# Tuning a minibinder against Brucella protein BruAb1_1472

The binder covers a surface made of an exposed β-strand, a neighbouring acidic helix and the hydrophobic side chains between them. This surface belongs to the UPF0260 protein BruAb1_1472 from Brucella abortus biovar 1. All structures and binding effects described here come from computation, not experiment.

Target sequence: MTDKPFWQTKNLNQLTRSEWESLCDGCGQCCLHKLQDEDTDEIYWTSVACTLLNPETCQCRDYPNRKKTVPDCIFLTPEIVDEVDWLPVTCAYRLVAEGSDLYWWHPLVSGSPETVHEAGISVRGKVTAFDHDMQDDDDYLDHMVTPDKIAR

Starting minibinder, 84 residues: QRFARLDEEVLRVIARQAPDEEERRLVRAVLEAAARDGMRVLSVARVGDYWRVVLRRRDGEEAHAFIRQDGDQLRLIILRSLAR

Backbone model:
Amino acid sequence: MTDKPFWQTKNLNQLTRSEWESLCDGCGQCCLHKLQDEDTDEIYWTSVACTLLNPETCQCRDYPNRKKTVPDCIFLTPEIVDEVDWLPVTCAYRLVAEGSDLYWWHPLVSGSPETVHEAGISVRGKVTAFDHDMQDDDDYLDHMVTPDKIAR
Amino acid sequence: QRFARLDEEVLRVIARQAPDEEERRLVRAVLEAAARDGMRVLSVARVGDYWRVVLRRRDGEEAHAFIRQDGDQLRLIILRSLAR
């Protein structure tokens, strides 16, 4: 018998749907647009958010139907987490995949959805535009940020 | 066979906006290298410490790029969007 929580004892492949959905910390960072150097794969973050992101709650406004509105929305799966290194270093899916524990501010640890915002990890207050405001691809360059401005 | 050249307007912008002769020369060299690789430089602009660039690829598609300092050199970074 173990008294450890599921994120300390299970791999991502072993999670139930309910456990999987509860693992998201609500940071909203994945909903920011990212640009990539096509030669080196280096990633440049922007403060431009997906049109569906609520910048106050940092949650998707239409999570169940998001692919209809945003066809290029990434659906995280255990395979994607393992193969993509651009997830924020604080992302719970990345932490569990690496065998690390969750931070004190994670809602599963703190019992509150607000602690991710209070800890400065979420994109609350950090979104400078939405993709529906962009007129052409050059507009994204005006919103490029360093990773420490988004929080890690 | 012809060597690709930068448009006069592009050269004018580089000359006007570069902070010094060294950067002017380096930016021009980086863009001339892209032109030799078959891209056409459509526009440039200096924004803060970097250069915004729009290119036309060999296949006719536009590409968006920027030039930044990389050690003691400048690099042209051609960008693509990632899924979000």
């Amino acid at each position: 018998m173990t008294d450890k929580p599921f994120w300390q004892t299970k791999n991502l492949n072993q999670l139930t749907r309910s456990e999987w959905e509860s693992l998201c910390d609500g940071c909203g960072q994945c909903c920011l647009h990212k640009l990539q150097d096509e030669d080196t794969d280096e990633i440049y973050w922007t403060s431009v958010a997906c049109t569906l992101l609520n910048p106050e709650t940092c949650q998707c406004r239409d999570y169940p139907n998001r692919k209809k509105t945003v066809p290029d929305c990434i659906f995280l799966t255990p395979e994607i987490v393992d193969e993509v290194d651009w997830l924020p270093v604080t992302c719970a899916y990345r932490l569990v995949a690496e065998g690390s524990d969750l931070y004190w501010w994670h809602p599963l640890v703190s019992g509150s959805p607000e602690t991710v915002h209070e800890a400065g990890i979420s994109v609350r207050g950090k979104v400078t535009a939405f993709d529906h405001d962009m007129q052409d691809d050059d507009d994204y360059l005006d919103h490029m940020v360093t990773p420490d401005k988004i929080a890690r | 066979q012809r060597f690709a050249r930068l448009d006069e307007e592009v050269l004018r912008v580089i000359a006007r906006q570069a902070p010094d002769e060294e950067e002017r020369r380096l930016v021009r060299a980086v863009l001339e290298a892209a032109a030799r690789d078959g891209m056409r430089v459509l526009s440039v602009a200096r924004v803060g410490d970097y250069w915004r660039v729009v290119l036309r690829r060999r296949d006719g598609e536009e590409a968006h790029a920027f030039i930044r300092q990389d050690g003691d050199q400048l690099r042209l970074i051609i960008l693509r969007s990632l899924a979000r």

The binder's fourth strand and the loop after it form backbone hydrogen bonds with target K34, Q36 and E38, while its second and third strands face the helix around target D138. Each step alters the best design so far. Changed residues always belong to the binder, and the partners they touch belong to the target.

## The paired strands and their surroundings

Step 1 makes the change I77R on the fourth strand, where isoleucine rests against target D37 and Y44. Per the model, binding moves neither up nor down. Arginine forms salt bridges with D37 and E42, but binder R75 loses its own bridge to D37, so gains and losses may cancel. The starting design stays.

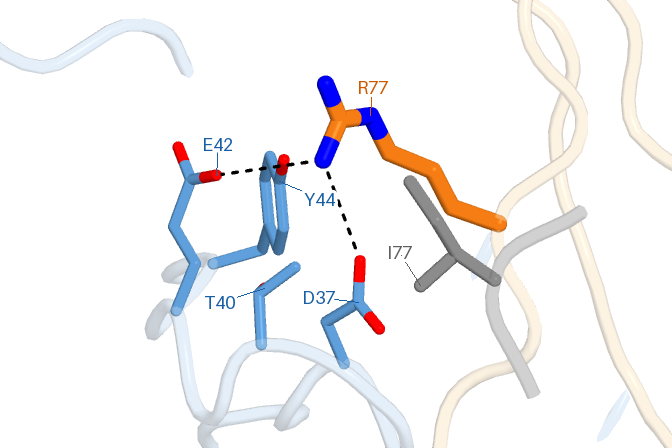
I77R beside target D37, E42 and Y44, with the old side chain gray, the new one orange and target residues blue. Only one of the repeated predictions is pictured each time, with dashes for its possible hydrogen bonds; the text counts only contacts that most of the models share.

Step 2 tries R80V on the same strand. This arginine hydrogen-bonds to target Q36 and the E38 backbone, and forms a salt bridge with D41. The change is likely a setback, though the prediction is uncertain. Valine keeps the backbone pairing and packing but cannot make those side-chain bonds, which may explain the cost. R80 stays.

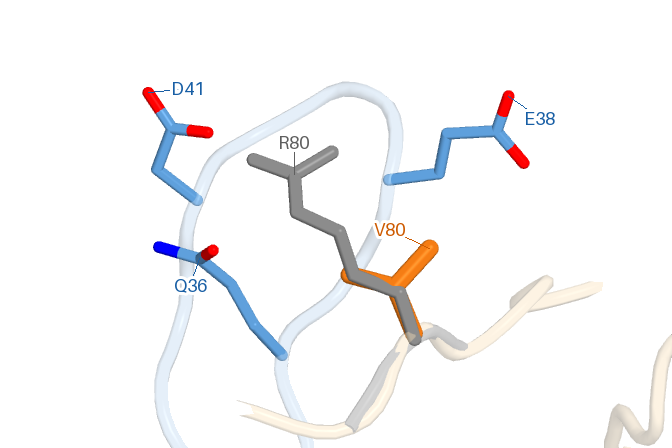
R80V with target Q36, E38 and D41.

Step 3 combines H64R, L79W and L82H. On the third strand, H64 touches target D137 and hydrogen-bonds to D138; on the fourth, L79 meets L35; in the loop, L82 lies against K34, Q36, I43 and W86. In the predictions, the trio appears to compromise binding, and it is dropped. R64 bridges to D136 and D138, and W79 reaches the helix, but H82 leaves I43 and W86. That lost hydrophobic contact may matter, although this step cannot separate the changes.

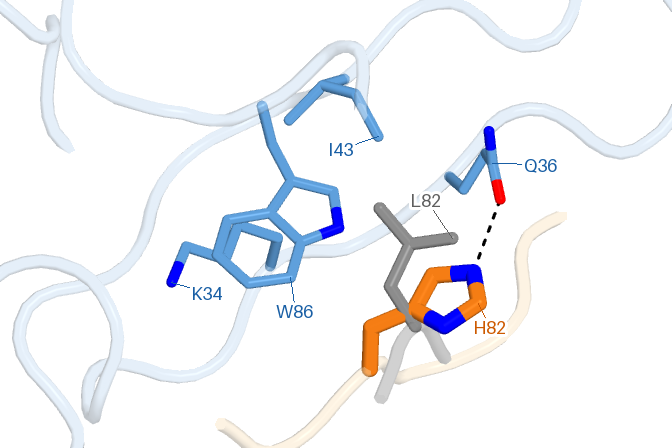
L82H among target K34, Q36, I43 and W86.

Step 4 brings V54R, R68M and S81I to the second, third and fourth strands. V54 only grazes target D138, R68 bonds with E42 and Y44, and S81 skims K34 and L35. Together they seem to enhance predicted affinity slightly, and all three carry forward. R54 forms salt bridges with D136 and D138, I81 settles against L35 and D137, and M68 gives up arginine's bonds. The credit belongs to the group.

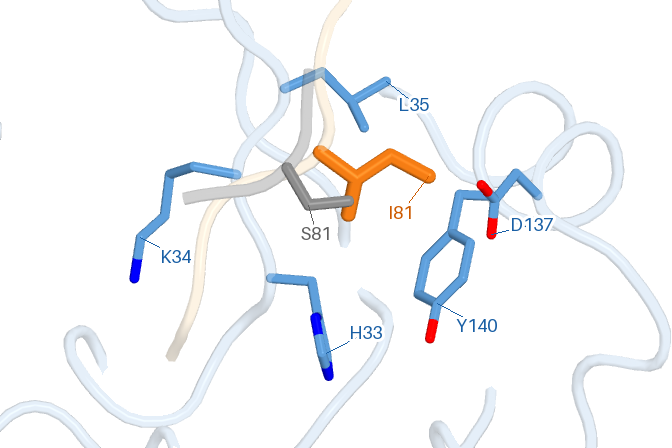
S81I near target K34, L35, D137 and Y140.

Step 5 joins H64R, I81G and L82H. H64 contacts target D137 and D138, I81 touches L35 and D137, and L82 sits against K34 and Q36. Modelled binding moves downward, so the set is discarded. The binder adopts a different pose, with R64 bridging to D137 and H82 beside target C31, H33 and C50. Glycine removes a side chain and favors strands poorly, so it may contribute to the shift.

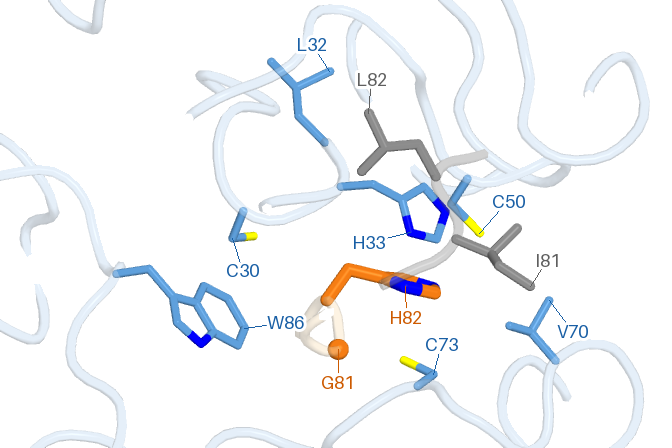
L82H and I81G near target H33, C50 and W86, with the earlier binder overlaid on the new pose.

## Around the acidic helix

Step 6 makes H64K alone, replacing the histidine that touches target D137 and hydrogen-bonds to D138. The model calls this a setback, and H64 stays. Lysine touches both aspartates but lacks the hydrogen bond. A well-placed bonding group seems to matter more here than positive charge.

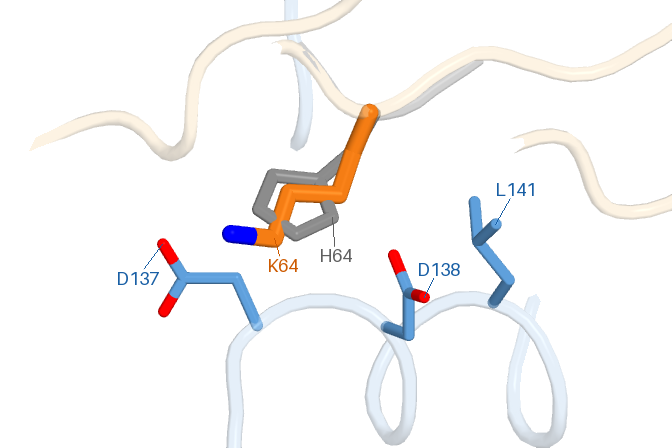
H64K facing target D137, D138 and L141.

Step 7 tries F66V on the third strand, where phenylalanine lies against target Y44 and M144. The change appears to boost computed binding greatly, and it is kept. Valine touches L141 and M144, while binder L79 now reaches target Y44 and M144. The ring may have crowded the interface, with a smaller, strand-favoring residue letting its neighbours fit more closely.

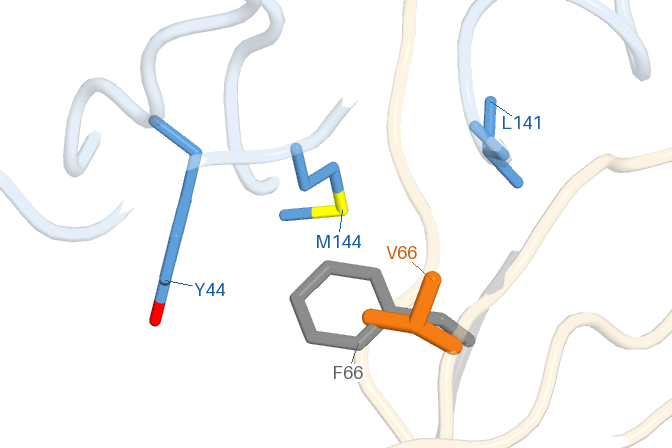
F66V with target Y44, L141 and M144.

Step 8 puts V47H on the first strand, where valine touches target D142. This seems to leave predicted affinity intact, so V47 remains. Histidine hydrogen-bonds to both the side chain and backbone of D142, but such bonds may barely repay the cost of displacing water.

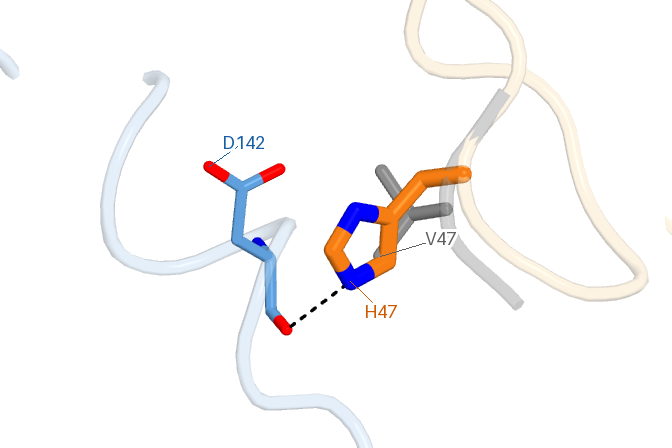
V47H beside target D142.

Step 9 makes I81L, where isoleucine now contacts target L35, D137 and Y140. Per the model, binding moves slightly upward, and leucine carries forward. It keeps L35 and Y140 and leaves the charged D137. Its shape may suit the hydrophobic pair a little better, though the contacts do not settle the reason.

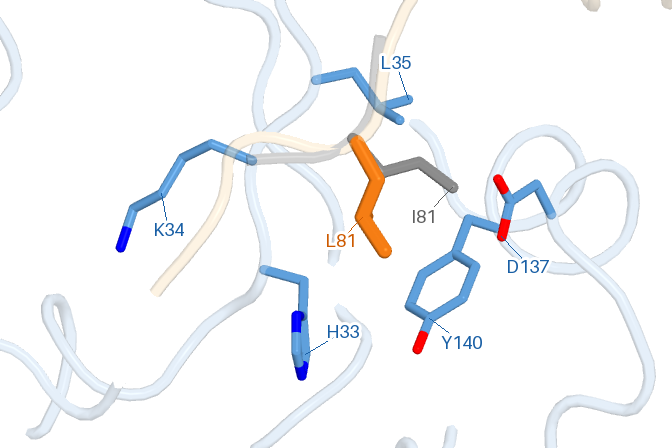
I81L near target L35, D137 and Y140.

Step 10 tries R54N, replacing the arginine that forms salt bridges with target D136 and D138. The predicted result is a wash, and R54 stays. Asparagine only brushes D138, which suggests that those bridges contribute little in this design.

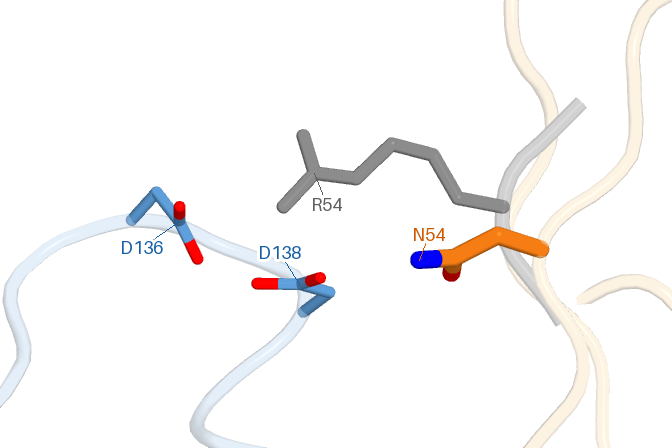
R54N with target D136 and D138.

Step 11 combines R54F, H64Y and I78H. R54 bridges to target D136 and D138, H64 hydrogen-bonds to D138, and fourth-strand I78 pairs with E38. The set appears to compromise computed binding severely and is dropped. F54 finds no lasting partner, Y64 touches D138 and L141 without the hydrogen bond, and H78 keeps isoleucine's contacts. Replacing charged and polar partners of the aspartates with bulkier rings may be costly, but no change is isolated.

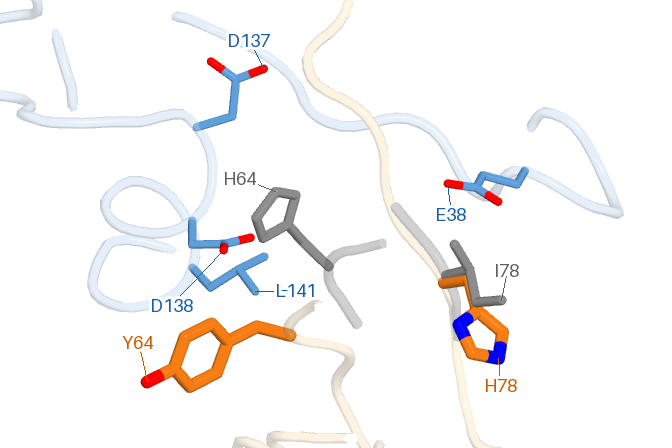
H64Y and I78H with target E38, D137, D138 and L141.

## The fourth strand and its adjoining loop

Step 12 makes L82Q in the loop, where leucine rests against target K34, Q36 and W86. This seems to diminish predicted affinity, so L82 stays. Glutamine keeps the backbone bond, still touches K34 and W86, and adds a hydrogen bond to D85, but loses Q36. A polar amide is probably a poorer match for the tryptophan ring and lysine's hydrocarbon stem.

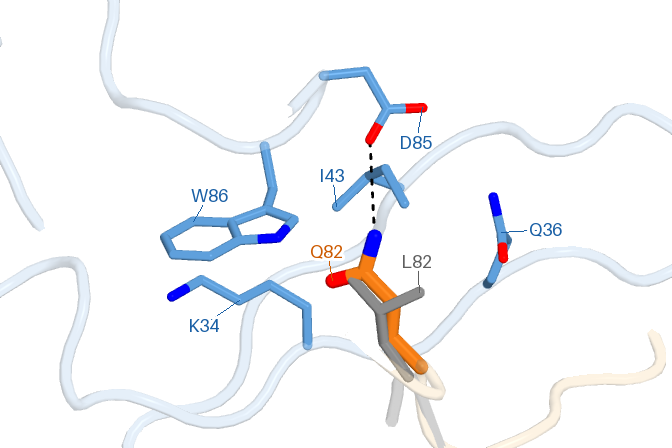
L82Q among target K34, Q36, D85 and W86.

Step 13 revisits I77R, with isoleucine still against target D37 and Y44. Modelled binding again holds level, and I77 stays. Arginine bridges to D37 and E42 and hydrogen-bonds to Y44. The cost of dehydrating and ordering its long side chain may absorb that benefit.

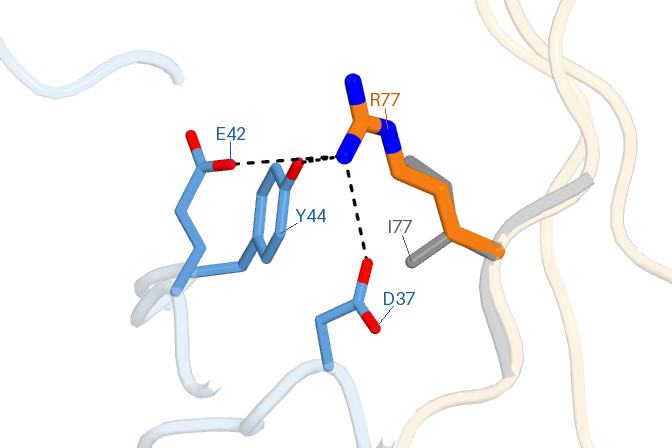
I77R with target D37, E42 and Y44.

Step 14 tries R80L. By now this arginine only pairs with the backbone of target Q36 and leans on E38. The change is likely a wash, according to the model, and is not kept. Leucine preserves both contacts, neither of which needs a charge.

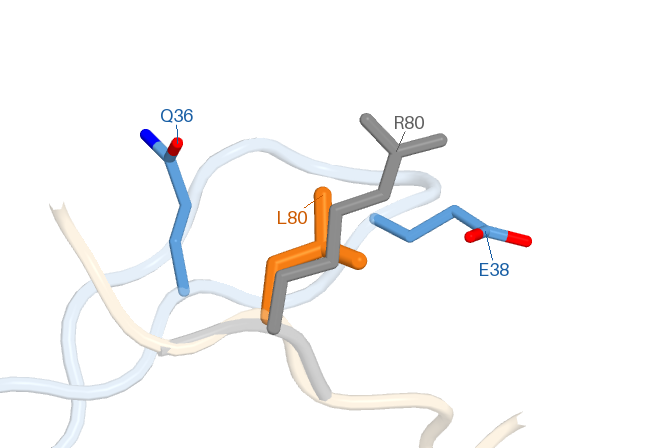
R80L beside target Q36 and E38.

Step 15 makes L79H, replacing a leucine surrounded by target L35, Q36, D37, Y44 and M144. In the predictions, this appears to weaken binding sharply, and L79 stays. No reliable pose emerges, so there are no new contacts to interpret. Burying a polar ring among hydrophobic side chains is a plausible cause.

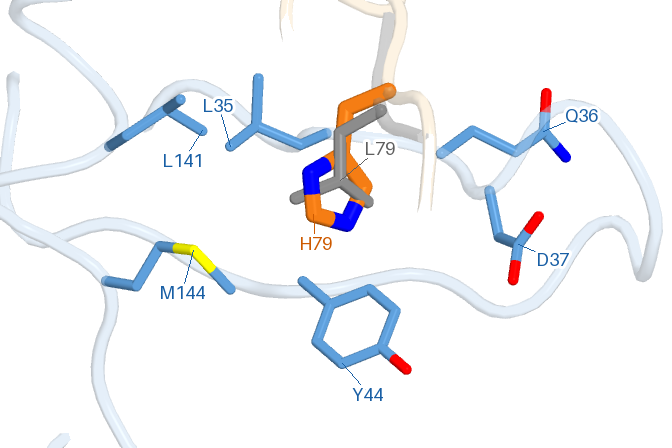
The site of L79H, with target L35, Y44, L141 and M144.

Step 16 returns to R80V, with arginine pairing to target Q36 and touching E38. This time it seems to leave predicted affinity intact, and R80 remains. Valine keeps the backbone bond and rests on Q36. The arginine side-chain bonds present in step 2 are already gone, so there is probably less to lose.

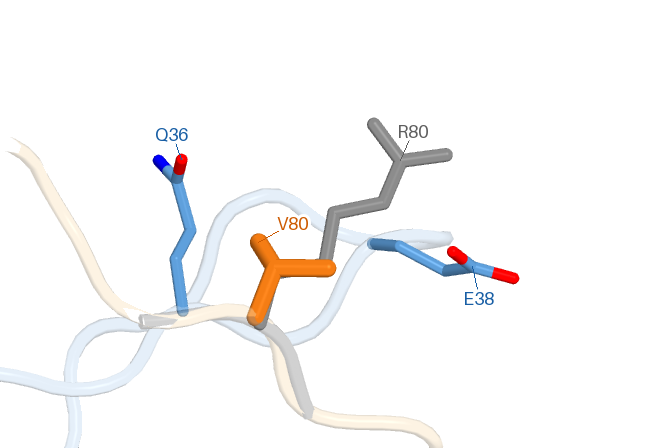
R80V beside target Q36 and E38.

Step 17 tries L79W alone, at the leucine touching target L35, Q36, D37, Y44 and M144. Computed binding moves neither up nor down, and leucine stays. Tryptophan keeps L35 and turns toward D137, D138 and L141. Set beside histidine's result, this suggests that hydrophobic character matters more here than size.

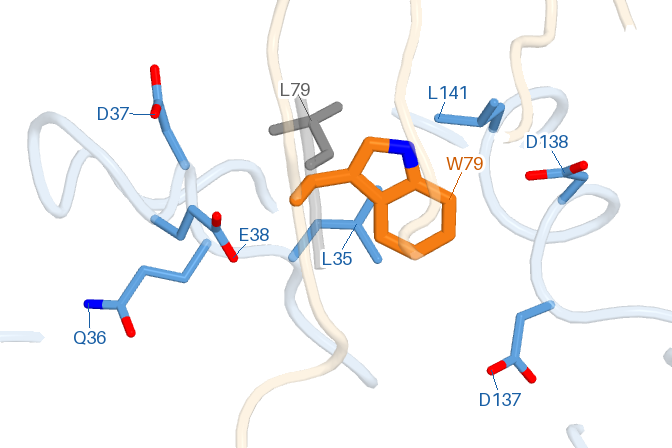
L79W among target L35, D137, D138 and L141.

Step 18 makes L81V, where leucine touches target L35 and Y140. The prediction is a wash, so L81 is retained. Valine holds both partners and adds D137, as isoleucine does. Leaving D137 is therefore unlikely to explain leucine's small edge in step 9.

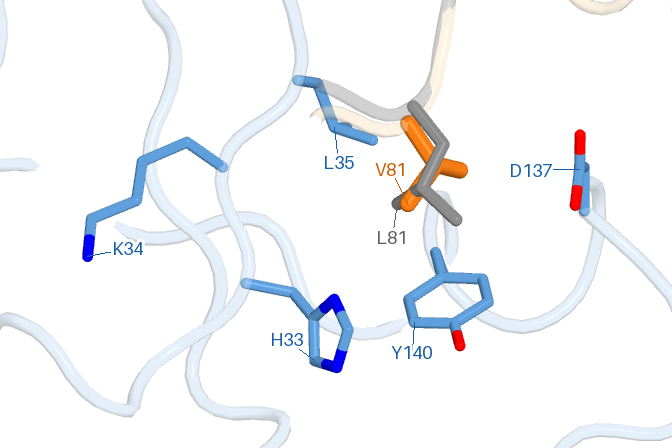
L81V near target L35, D137 and Y140.

## The whole interface

The best design overall comes from step 9 and carries V54R, F66V, R68M and S81L. It is predicted to bind far better than the start, with a confidently modelled interface.

Final sequence: QRFARLDEEVLRVIARQAPDEEERRLVRAVLEAAARDGMRVLSVARVGDYWRVRLRRRDGEEAHAVIMQDGDQLRLIILRLLAR

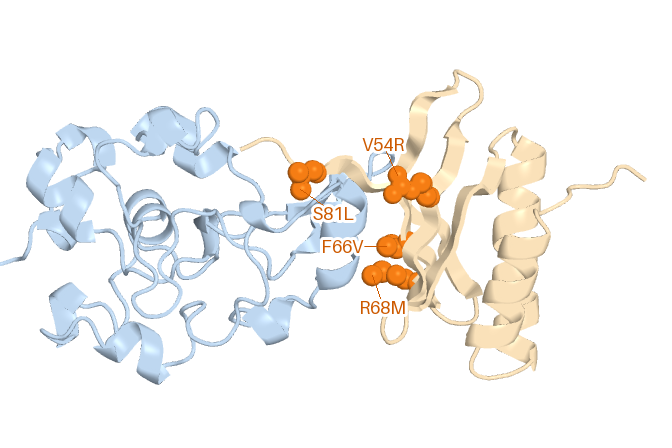
The final complex, with the target pale blue, the binder pale orange and side chains that differ from the start as orange spheres.

The predictions favor a binder whose backbone pairs with target K34, Q36 and E38 while hydrophobic side chains cover target L35, Y44, Y140, L141 and M144. At binder position 66, valine in place of phenylalanine gives the largest gain. Position 79 favors leucine or tryptophan, 81 an aliphatic residue such as leucine or valine, and 82 a leucine against target W86. Histidine is the preferred residue tried at 64, where it hydrogen-bonds to target D138.

Binder positions 47, 54 and 77 tolerate the single changes tried, as does 80 once its side-chain bonds are absent. Although the target surface is acidic, extra salt bridges alone bring little predicted benefit. The predictions argue against histidine at 79, glutamine at 82, lysine at 64 and a bulky phenylalanine at 66.